Nanobody designs against a bacterial sensory rhodopsin transducer

Target, sensory rhodopsin transducer: MRPRSAGVGATTWVVADGYIPPRSSGPEPEMTSHDSICMLNAGDTGARVLVRVYFTDREPAGPFVLSIPARRAFHQRINDLHDPERIPVGTDYCLVVTSDVPIVVQHTRLDSRQEANALMSTIAFPVSPQELPGFPPGLSRG

Starting nanobody, numbered sequentially like the target: QVQLVESGGGLVQVGGSLRLSCVVSGSISDALADGWYRQAPGKRREMVADIILDGLQNYAGSVKGRFTISRDNAKKTSYLQMNNVKPEDTGVYYCRLIDSPSYWGQGTQVTVSS

Structure prediction before any mutation:
């Protein structure tokens, strides 16, 4: 049970799964294999969202910036992230999503490598910002 | 038009210190975050440090405890304090104004000598 807050959801979410299947079948782009985050901003202030991608064998990528208008849904294929770099297909990763206002985050994957498609989804795991690795010690401001 | 200019690079001895600065000029509202990246010859550009949202700081594992990112909003300047530098810290350092789209500086060379 959480204390009452100013909005629906949380400002930090983690997904301990990530993978873009490297092949697809069926019409593009609808049936292109993809990994996605799906977000809801139910509040009255636009959300500025940062995504950081953690890999098994190298330093994380990002952050990637997304904007969700007030009172809107936003679906982002991880395949389509490109600033500062593209996320490789066929590679395991995990996600950390941070937002300047509360949002709700879900993860979904379409795997269309076979005619009988596979879909999976899960709600992301909300955490407080202080639980993230690298939460700053008391640094001076310059 | 937004421009980022890095300064403070140069030659530094192993174990020494260096402070990089990135001044933002031009017409921009508050940026979402500031970041520093580096690229050694023949390697991909990697994140070194960033400061996001409400001042949440993140560091690459190889620099944690040695480097500190900070920001002076009045001067529109991001800083990277590099302490106890090592040979693997050699490379071109770029500042990034993390937004959509991001803005990148032209880079400043840091060379760590033994």
């Amino acid at each position: 049970m959480r204390p009452r807050s100013a909005g629906v959801g949380a400002t930090t979410w983690v997904v301990a799964d990530g993978y873009i299947p490297p092949r697809s079948s069926g019409p593009e782009p609808e049936m292109t294999s993809h990994d996605s985050i799906c977000m809801l901003n139910a509040g009255d202030t636009g959300a500025r969202v940062l995504v950081r991608v953690y890999f098994t064998d190298r330093e994380p990528a990002g952050p990637f910036v997304l904007s969700i208008p007030a009172r809107r849904a936003f679906h982002q294929r991880i395949n389509d992230l490109h600033d500062p770099e593209r996320i490789p297909v066929g590679t395991d990763y995990c996600l950390v999503v941070t937002s300047d206002v509360p949002i709700v985050v879900q993860h979904t994957r379409l795997d269309s490598r076979q005619e009988a498609n596979a879909l999976m989804s899960t709600i992301a795991f909300p955490v407080s910002p202080q639980e993230l690795p690298g939460f700053p010690p008391g640094l001076s401001r310059g | 038009q937004v421009q980022l200019v890095e300064s403070g690079g140069g030659l530094v001895q192993v174990g020494g210190s260096l402070r990089l600065s990135c001044v933002v000029s031009g017409s921009i509202s508050d940026a979402l975050a500031d970041g520093w990246y580096r690229q050694a010859p023949g390697k991909r550009r990697e994140m070194v440090a960033d400061i996001i949202l409400d001042g949440l700081q993140n560091y690459a594992g190889s620099v944690k405890g040695r480097f500190t990112i900070s920001r002076d909003n009045a001067k529109k300047t991001s800083y990277l304090q590099m302490n106890n530098v090592k040979p693997e810290d050699t490379g071109v350092y770029y500042c990034r104004l993390i937004d959509s789209p991001s803005y990148w500086g032209q880079g400043t060379q840091v060379t760590v000598s033994s």

Nothing here rests on measurement; every structure and outcome is a prediction.

If the binder takes on Leu53 to Val, Gln57 to Leu and Ile98 to Gln, its engagement with the target will likely be severely impaired. In the starting reference, Leu53 in CDR2 rests against target Leu50 and Asp100, Gln57 against target Leu139, and Ile98 in CDR3 against target Pro63. The candidate cannot be placed reliably, so its contacts are unknown.

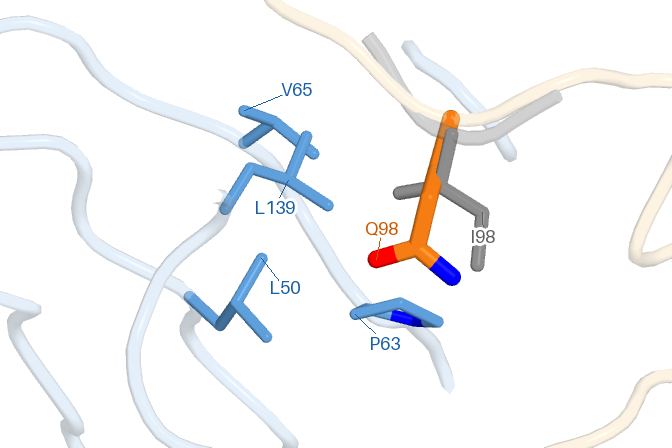
Ile98 to Gln, with the old side chain gray, the new one orange, and target residues including Pro63 and Val65 blue. Here and below, any dashes link polar atoms that lie close in one sampled model; the text counts only contacts that most of the models share.

Should the binder carry Leu56 to Ile, Gln57 to Ile and Asp99 to Pro, its predicted affinity will fall. Ile56 only grazes target Phe135, where leucine sat firmly, and positions 57 and 99 lose touch with target Leu139 and Val65. The backbone hydrogen bond to target Arg48 passes from binder Asp30 to Ile98.

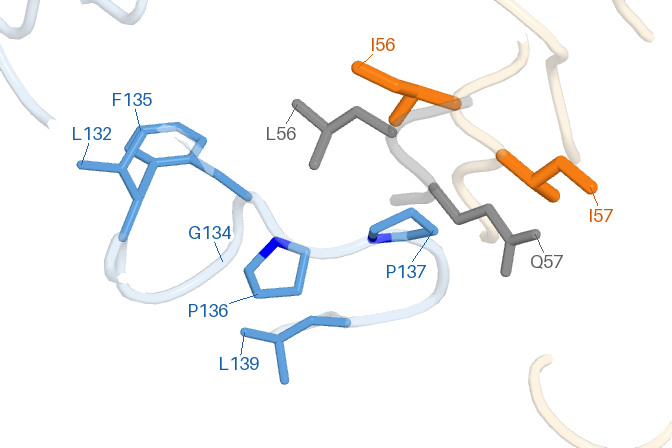
Leu56 to Ile and Gln57 to Ile, with target Phe135, Pro137 and Leu139.

The modelled effect of Ile52 to Leu, Leu53 to Met and Arg96 to Lys on binding, judged against the reference, is a large reduction. Leu52 still meets target Leu50, but Met53 has no lasting contact. In CDR3, Arg96 bonds to the backbone of target Pro63, forms a salt bridge with target Asp83 and lies against target Pro84. Lysine merely brushes that aspartate, suggesting that charge alone cannot replace arginine's broad guanidinium group.

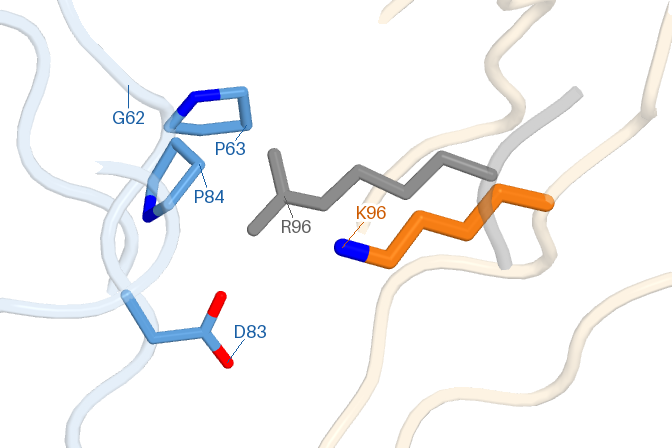
Arg96 to Lys, with target Pro63, Asp83 and Pro84.

Gly55 to Pro with Asp99 to Arg, compared with the reference, is predicted to reduce affinity. Pro55 loses glycine's faint contact with target Pro136, and Arg99 brings a positive charge close to target Arg48, a plausible source of repulsion. The pose shifts, and binder Asp30 and Leu32 in CDR1 both let go of target Arg48.

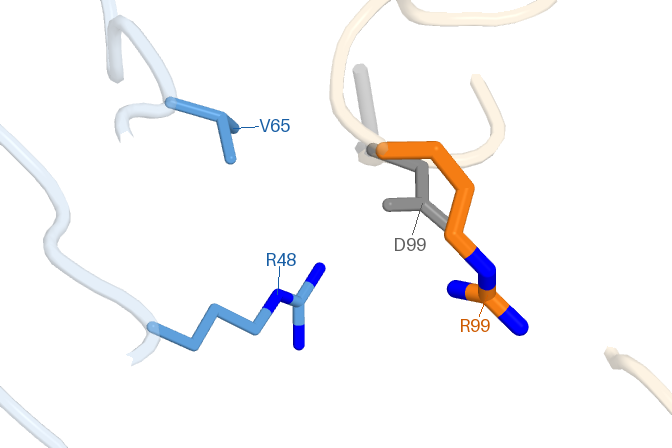
Asp99 to Arg, with target Arg48 and Val65.

In the event of Leu53 to Arg, Arg96 to Val and Ile98 to Tyr, affinity will probably decrease. In a shifted pose, Arg53 only skims target Ser140, and Val96 keeps none of arginine's interactions. Tyr98 lies against target Pro63 and Pro84, and framework Tyr37 gains a hydrogen bond to target Glu85, apparently too little to compensate.

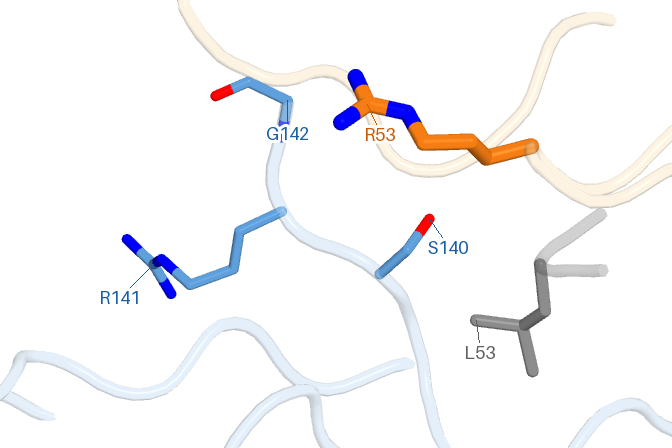
Leu53 to Arg, with the old binder laid onto the new pose, and target Ser140, Arg141 and Gly142.

If the binder takes on Ala31 to Pro, Gln57 to Ile and Ser102 to Ala, engagement will likely be greatly impaired. Ile57 gains a backbone hydrogen bond with target Gly134, but Ala102 in CDR3 loses both the side-chain and backbone bonds to target Asp83. The pose moves and CDR1 releases target Arg48, perhaps because proline constrains that loop.

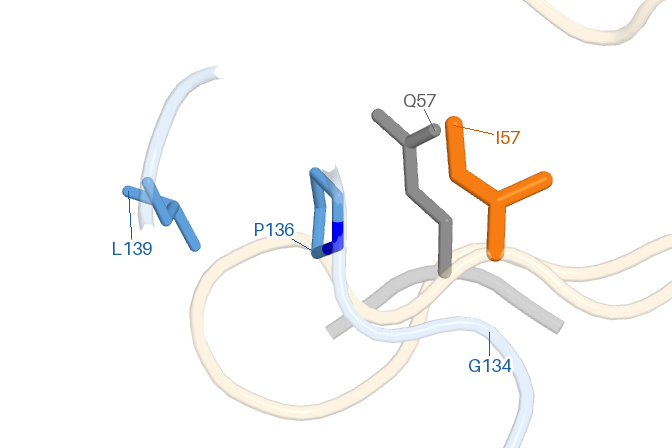
Gln57 to Ile, with target Gly134, Pro136 and Leu139.

Should the binder carry Asp30 to Gln, Ile98 to Phe and Ser102 to His, its expected affinity will fall sharply. No dependable binding arrangement emerges. Larger rings may fit poorly where Ile98 meets target Pro63 and Ser102 bonds to target Asp83, but there are no new contacts to confirm this.

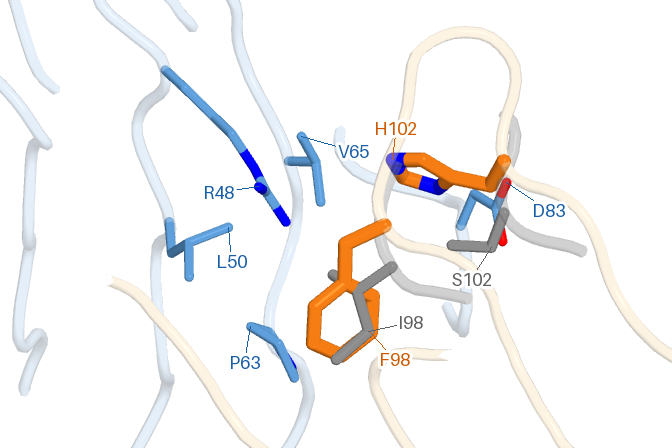
Ile98 to Phe and Ser102 to His, with target Pro63, Val65 and Asp83.

The computed effect of Asp50 to Asn and Leu53 to Gly on binding is a large reduction. These CDR2 replacements remove the charge that pairs with target Arg52 and the side chain that covers target Leu50. Either loss could matter, and the candidate's position on the target is uncertain.

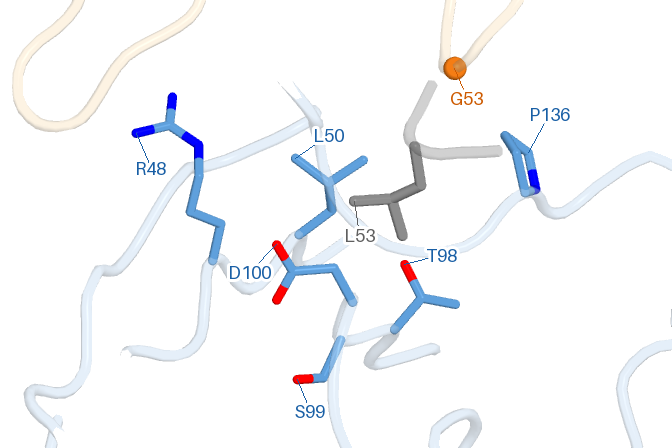
Leu53 to Gly, with target Leu50, Thr98, Ser99 and Asp100.

The combination of Asp30 to Asn, Arg96 to Gly and Ser100 to Phe is predicted to reduce affinity greatly. Glycine cannot supply the salt bridge to target Asp83, and phenylalanine adds bulk where a small serine meets target Val65. Without a trustworthy pose, these remain possible explanations.

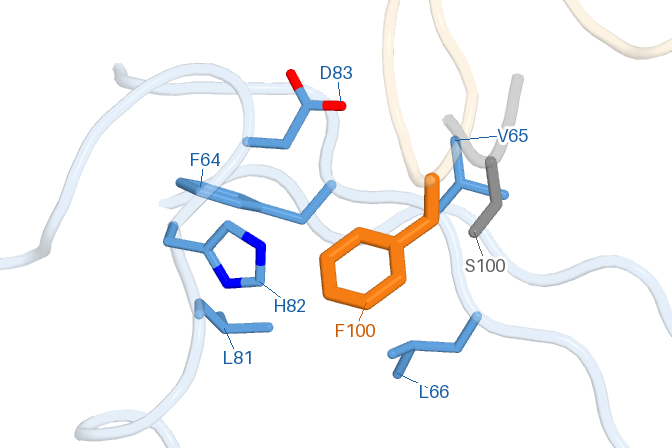
Ser100 to Phe, laid onto the reference pose, with target Phe64, Val65 and Asp83.

In the event of Gln57 to Ile and Arg96 to His, affinity will probably decrease steeply. The complex is too uncertain to read. Histidine is shorter than arginine and mostly uncharged, so it seems ill suited to holding target Asp83 and the backbone of target Pro63 at once.

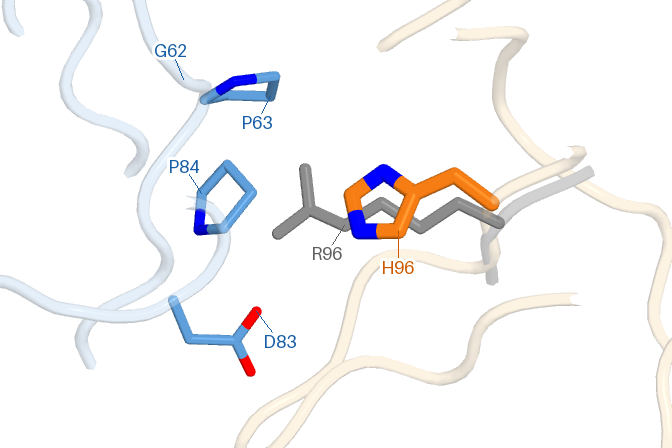
Arg96 to His, with target Pro63, Asp83 and Pro84.

If the binder takes on Leu32 to Asp, Tyr59 to Leu and Arg96 to His, engagement will likely be badly impaired. Leu32 nestles among target Arg48, Leu50 and Val65, a largely nonpolar patch where a carboxylate could be costly to bury. Tyr59 has no stable contact to lose. No credible pose results, and the simultaneous loss of Arg96 obscures the cause.

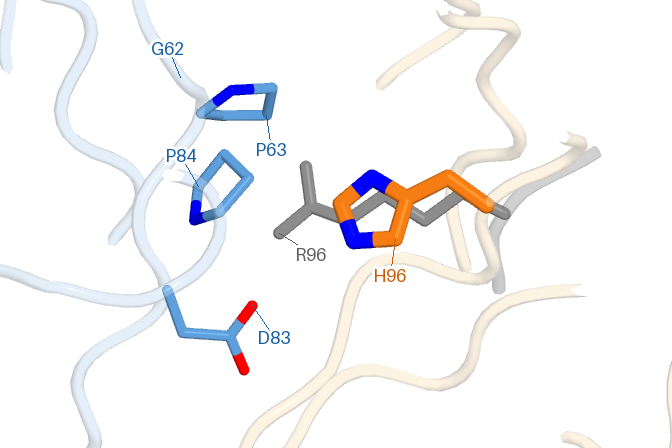
Arg96 to His, with target Gly62, Pro63, Asp83 and Pro84.

Should the binder carry Asp30 to Ser, Asp54 to Tyr and Gln57 to Ile, its predicted affinity will rise. Asp54 in CDR2 has no lasting contact, whereas tyrosine settles against target Thr11, Thr98, Ser99 and Pro129 and hydrogen bonds to the backbone of that serine. Ile57 trades contact with target Leu139 for a backbone bond with target Gly134, while position 30 loses its bond to target Arg48. Tyr54 is a plausible source of the gain, though it is not tested alone. All three replacements carry forward into the new reference.

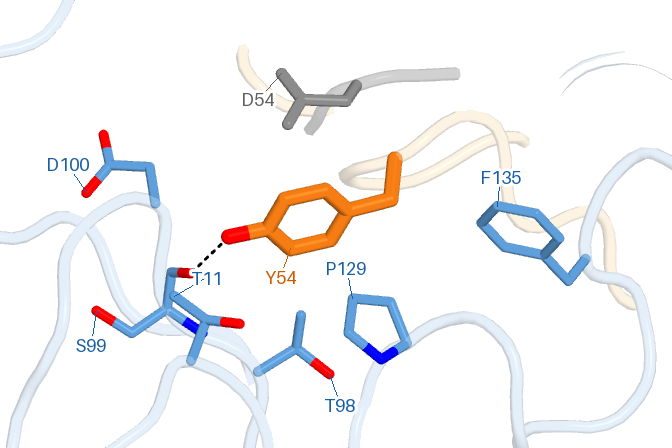
Asp54 to Tyr, with target Thr11, Thr98, Ser99 and Pro129.

The modelled effect of Asp50 to Tyr and Tyr54 to Trp on binding, judged against this reference, is a large reduction. Tyr50 hydrogen bonds to target Arg52 and touches target Pro63, but the salt bridge is gone. Trp54 lies on target Ser99 and Asp100, giving up tyrosine's hydrogen bond and its other partners. Neighbouring binder Leu53 also loses contacts, so the larger ring may not fit.

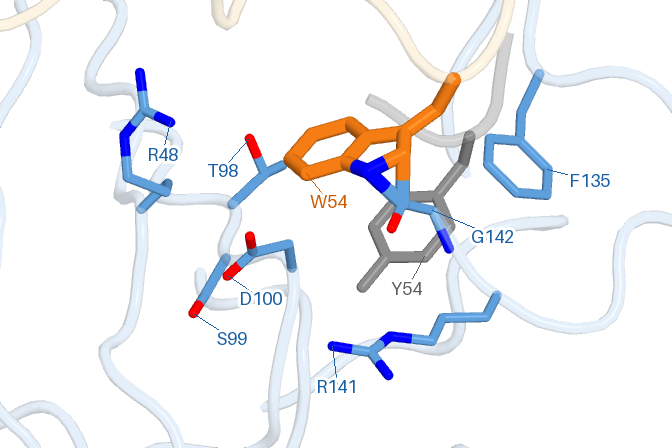
Tyr54 to Trp, with target Thr98, Ser99 and Asp100.

Ile28 to Thr with Leu56 to Ile, compared with the reference, is predicted to enhance affinity. Position 28 in CDR1 makes no consistent contact in either form. Ile56 keeps leucine's contacts with target Leu132 and Phe135 and adds target Gly134, although binder Tyr54 sits less closely on target Ser99. Isoleucine's branching may suit this target loop, but an indirect contribution from Thr28 is possible. The candidate becomes the reference, with both replacements.

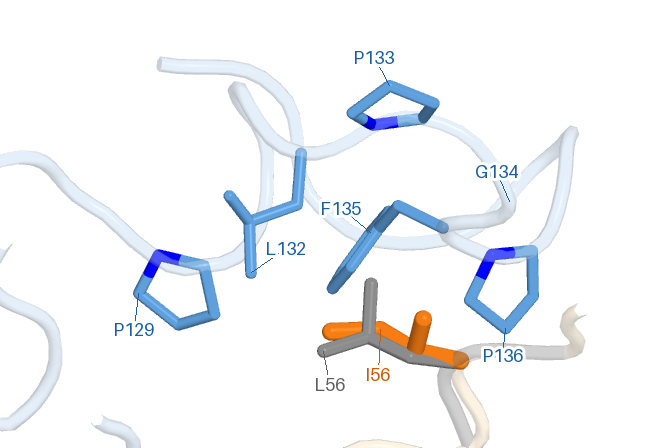
Leu56 to Ile, with target Leu132, Gly134 and Phe135.

In the event of Gly55 to Asn and Asp99 to Glu, affinity will probably decrease sharply. In the current reference, target Arg48 forms a salt bridge with binder Asp99 and a hydrogen bond with the backbone of binder Ser30. The candidate loses both, and binder Leu32 leaves target Arg48 and Leu50. Glutamate's extra length may misplace the charge. Asn55 also gives up glycine's light contacts with target Gly134 and Pro136.

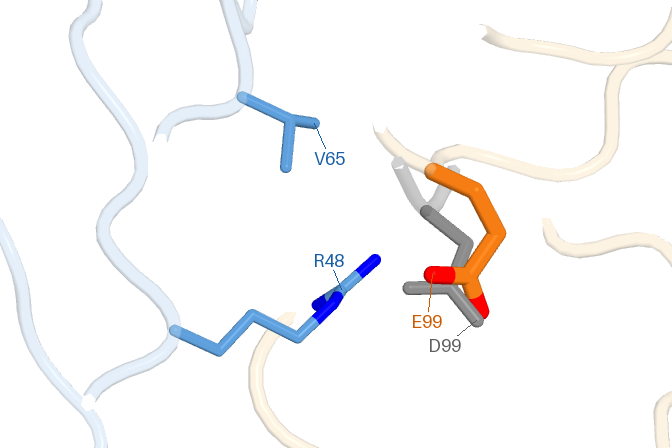
Asp99 to Glu, with target Arg48 and Val65.

If the binder takes on Asp50 to Ser and Ile98 to Asn, engagement will likely be severely impaired. Serine has no charge to pair with target Arg52, and asparagine replaces the nonpolar partner of target Pro63 with an amide. The candidate finds no convincing placement, and the two effects cannot be separated.

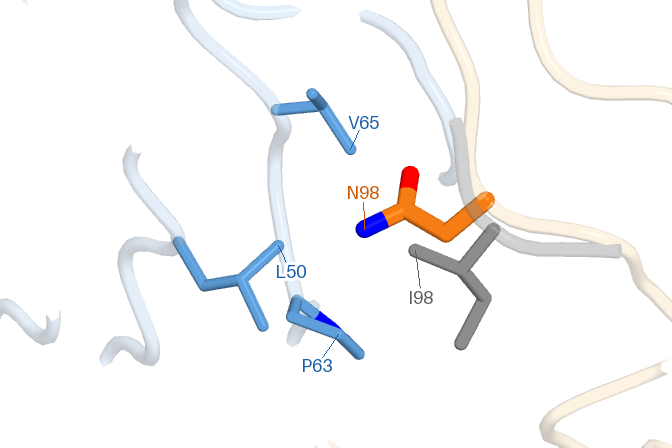
Ile98 to Asn, laid onto the reference pose, with target Leu50, Pro63 and Val65.

Should the binder carry Tyr54 to Phe and Asn58 to Glu, its computed affinity will fall. Phe54 keeps the ring contacts with target Thr11, Thr98, Pro129 and Phe135 but loses the bond to the backbone of target Ser99. Glu58 lies against target Arg52 as asparagine does, without forming a salt bridge. The missing hydroxyl may contribute, though CDR1 also loses its hold on target Arg48 and Leu50.

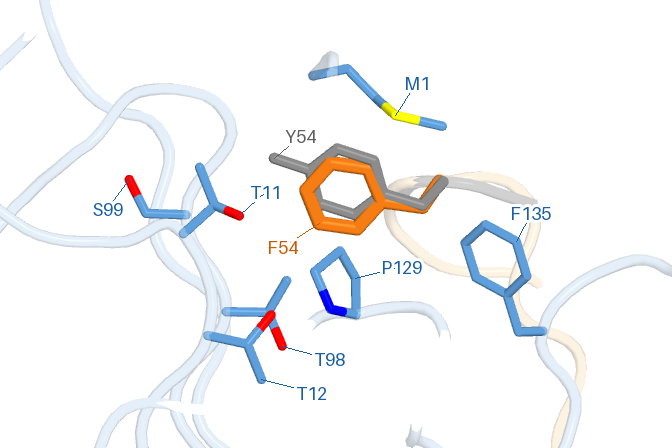
Tyr54 to Phe, with target Thr11, Thr98, Ser99, Pro129 and Phe135.

The best design overall carries Ile28 to Thr, Asp30 to Ser, Asp54 to Tyr, Leu56 to Ile and Gln57 to Ile. It is predicted to bind far better than the start, and its interface is modelled with confidence.

Final nanobody: QVQLVESGGGLVQVGGSLRLSCVVSGSTSSALADGWYRQAPGKRREMVADIILYGIINYAGSVKGRFTISRDNAKKTSYLQMNNVKPEDTGVYYCRLIDSPSYWGQGTQVTVSS

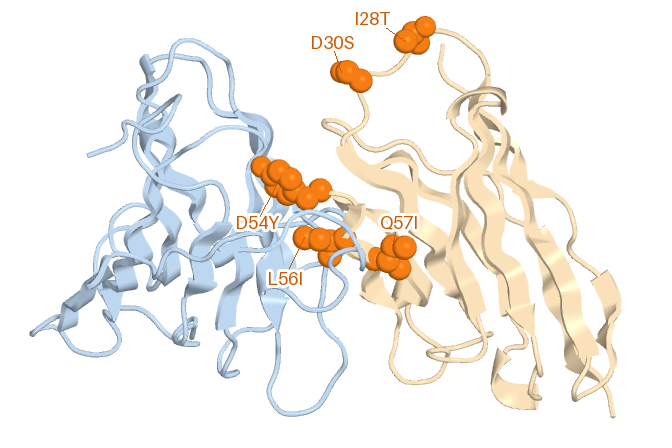
The final complex, with the target pale blue, the binder pale orange and side chains that differ from the start as orange spheres.

The predictions favor a binder that adds nonpolar contact through CDR2 while keeping its charge pairs. Because every candidate combines replacements, preferences at single positions are inferences. Tyrosine suits position 54, offering a ring to target Thr11, Thr98, Pro129 and Phe135 and a hydroxyl to the backbone of target Ser99. Ile56 fits against target Leu132, Gly134 and Phe135, and Ile57 bonds to that loop through its backbone. Both isoleucines also occur in poorer candidates, so their value may depend on context.

The favored charge pairs are binder Asp50 with target Arg52, binder Arg96 with target Asp83, and binder Asp99 with target Arg48. Around them, the binder's aliphatic Leu32, Ile52, Leu53 and Ile98 cover target Leu50, Val65 and Pro63, and its small Ser102 bonds to target Asp83. Framework Tyr37, Arg44 and Trp104 also meet the target but are untested.

The predictions disfavor candidates that neutralize binder Asp50, replace Arg96 even with lysine, lengthen Asp99 or reverse its charge, or put polar side chains at positions 32, 53 or 98. They also argue for keeping glycine at 55, and against either enlarging Tyr54 or removing its hydroxyl.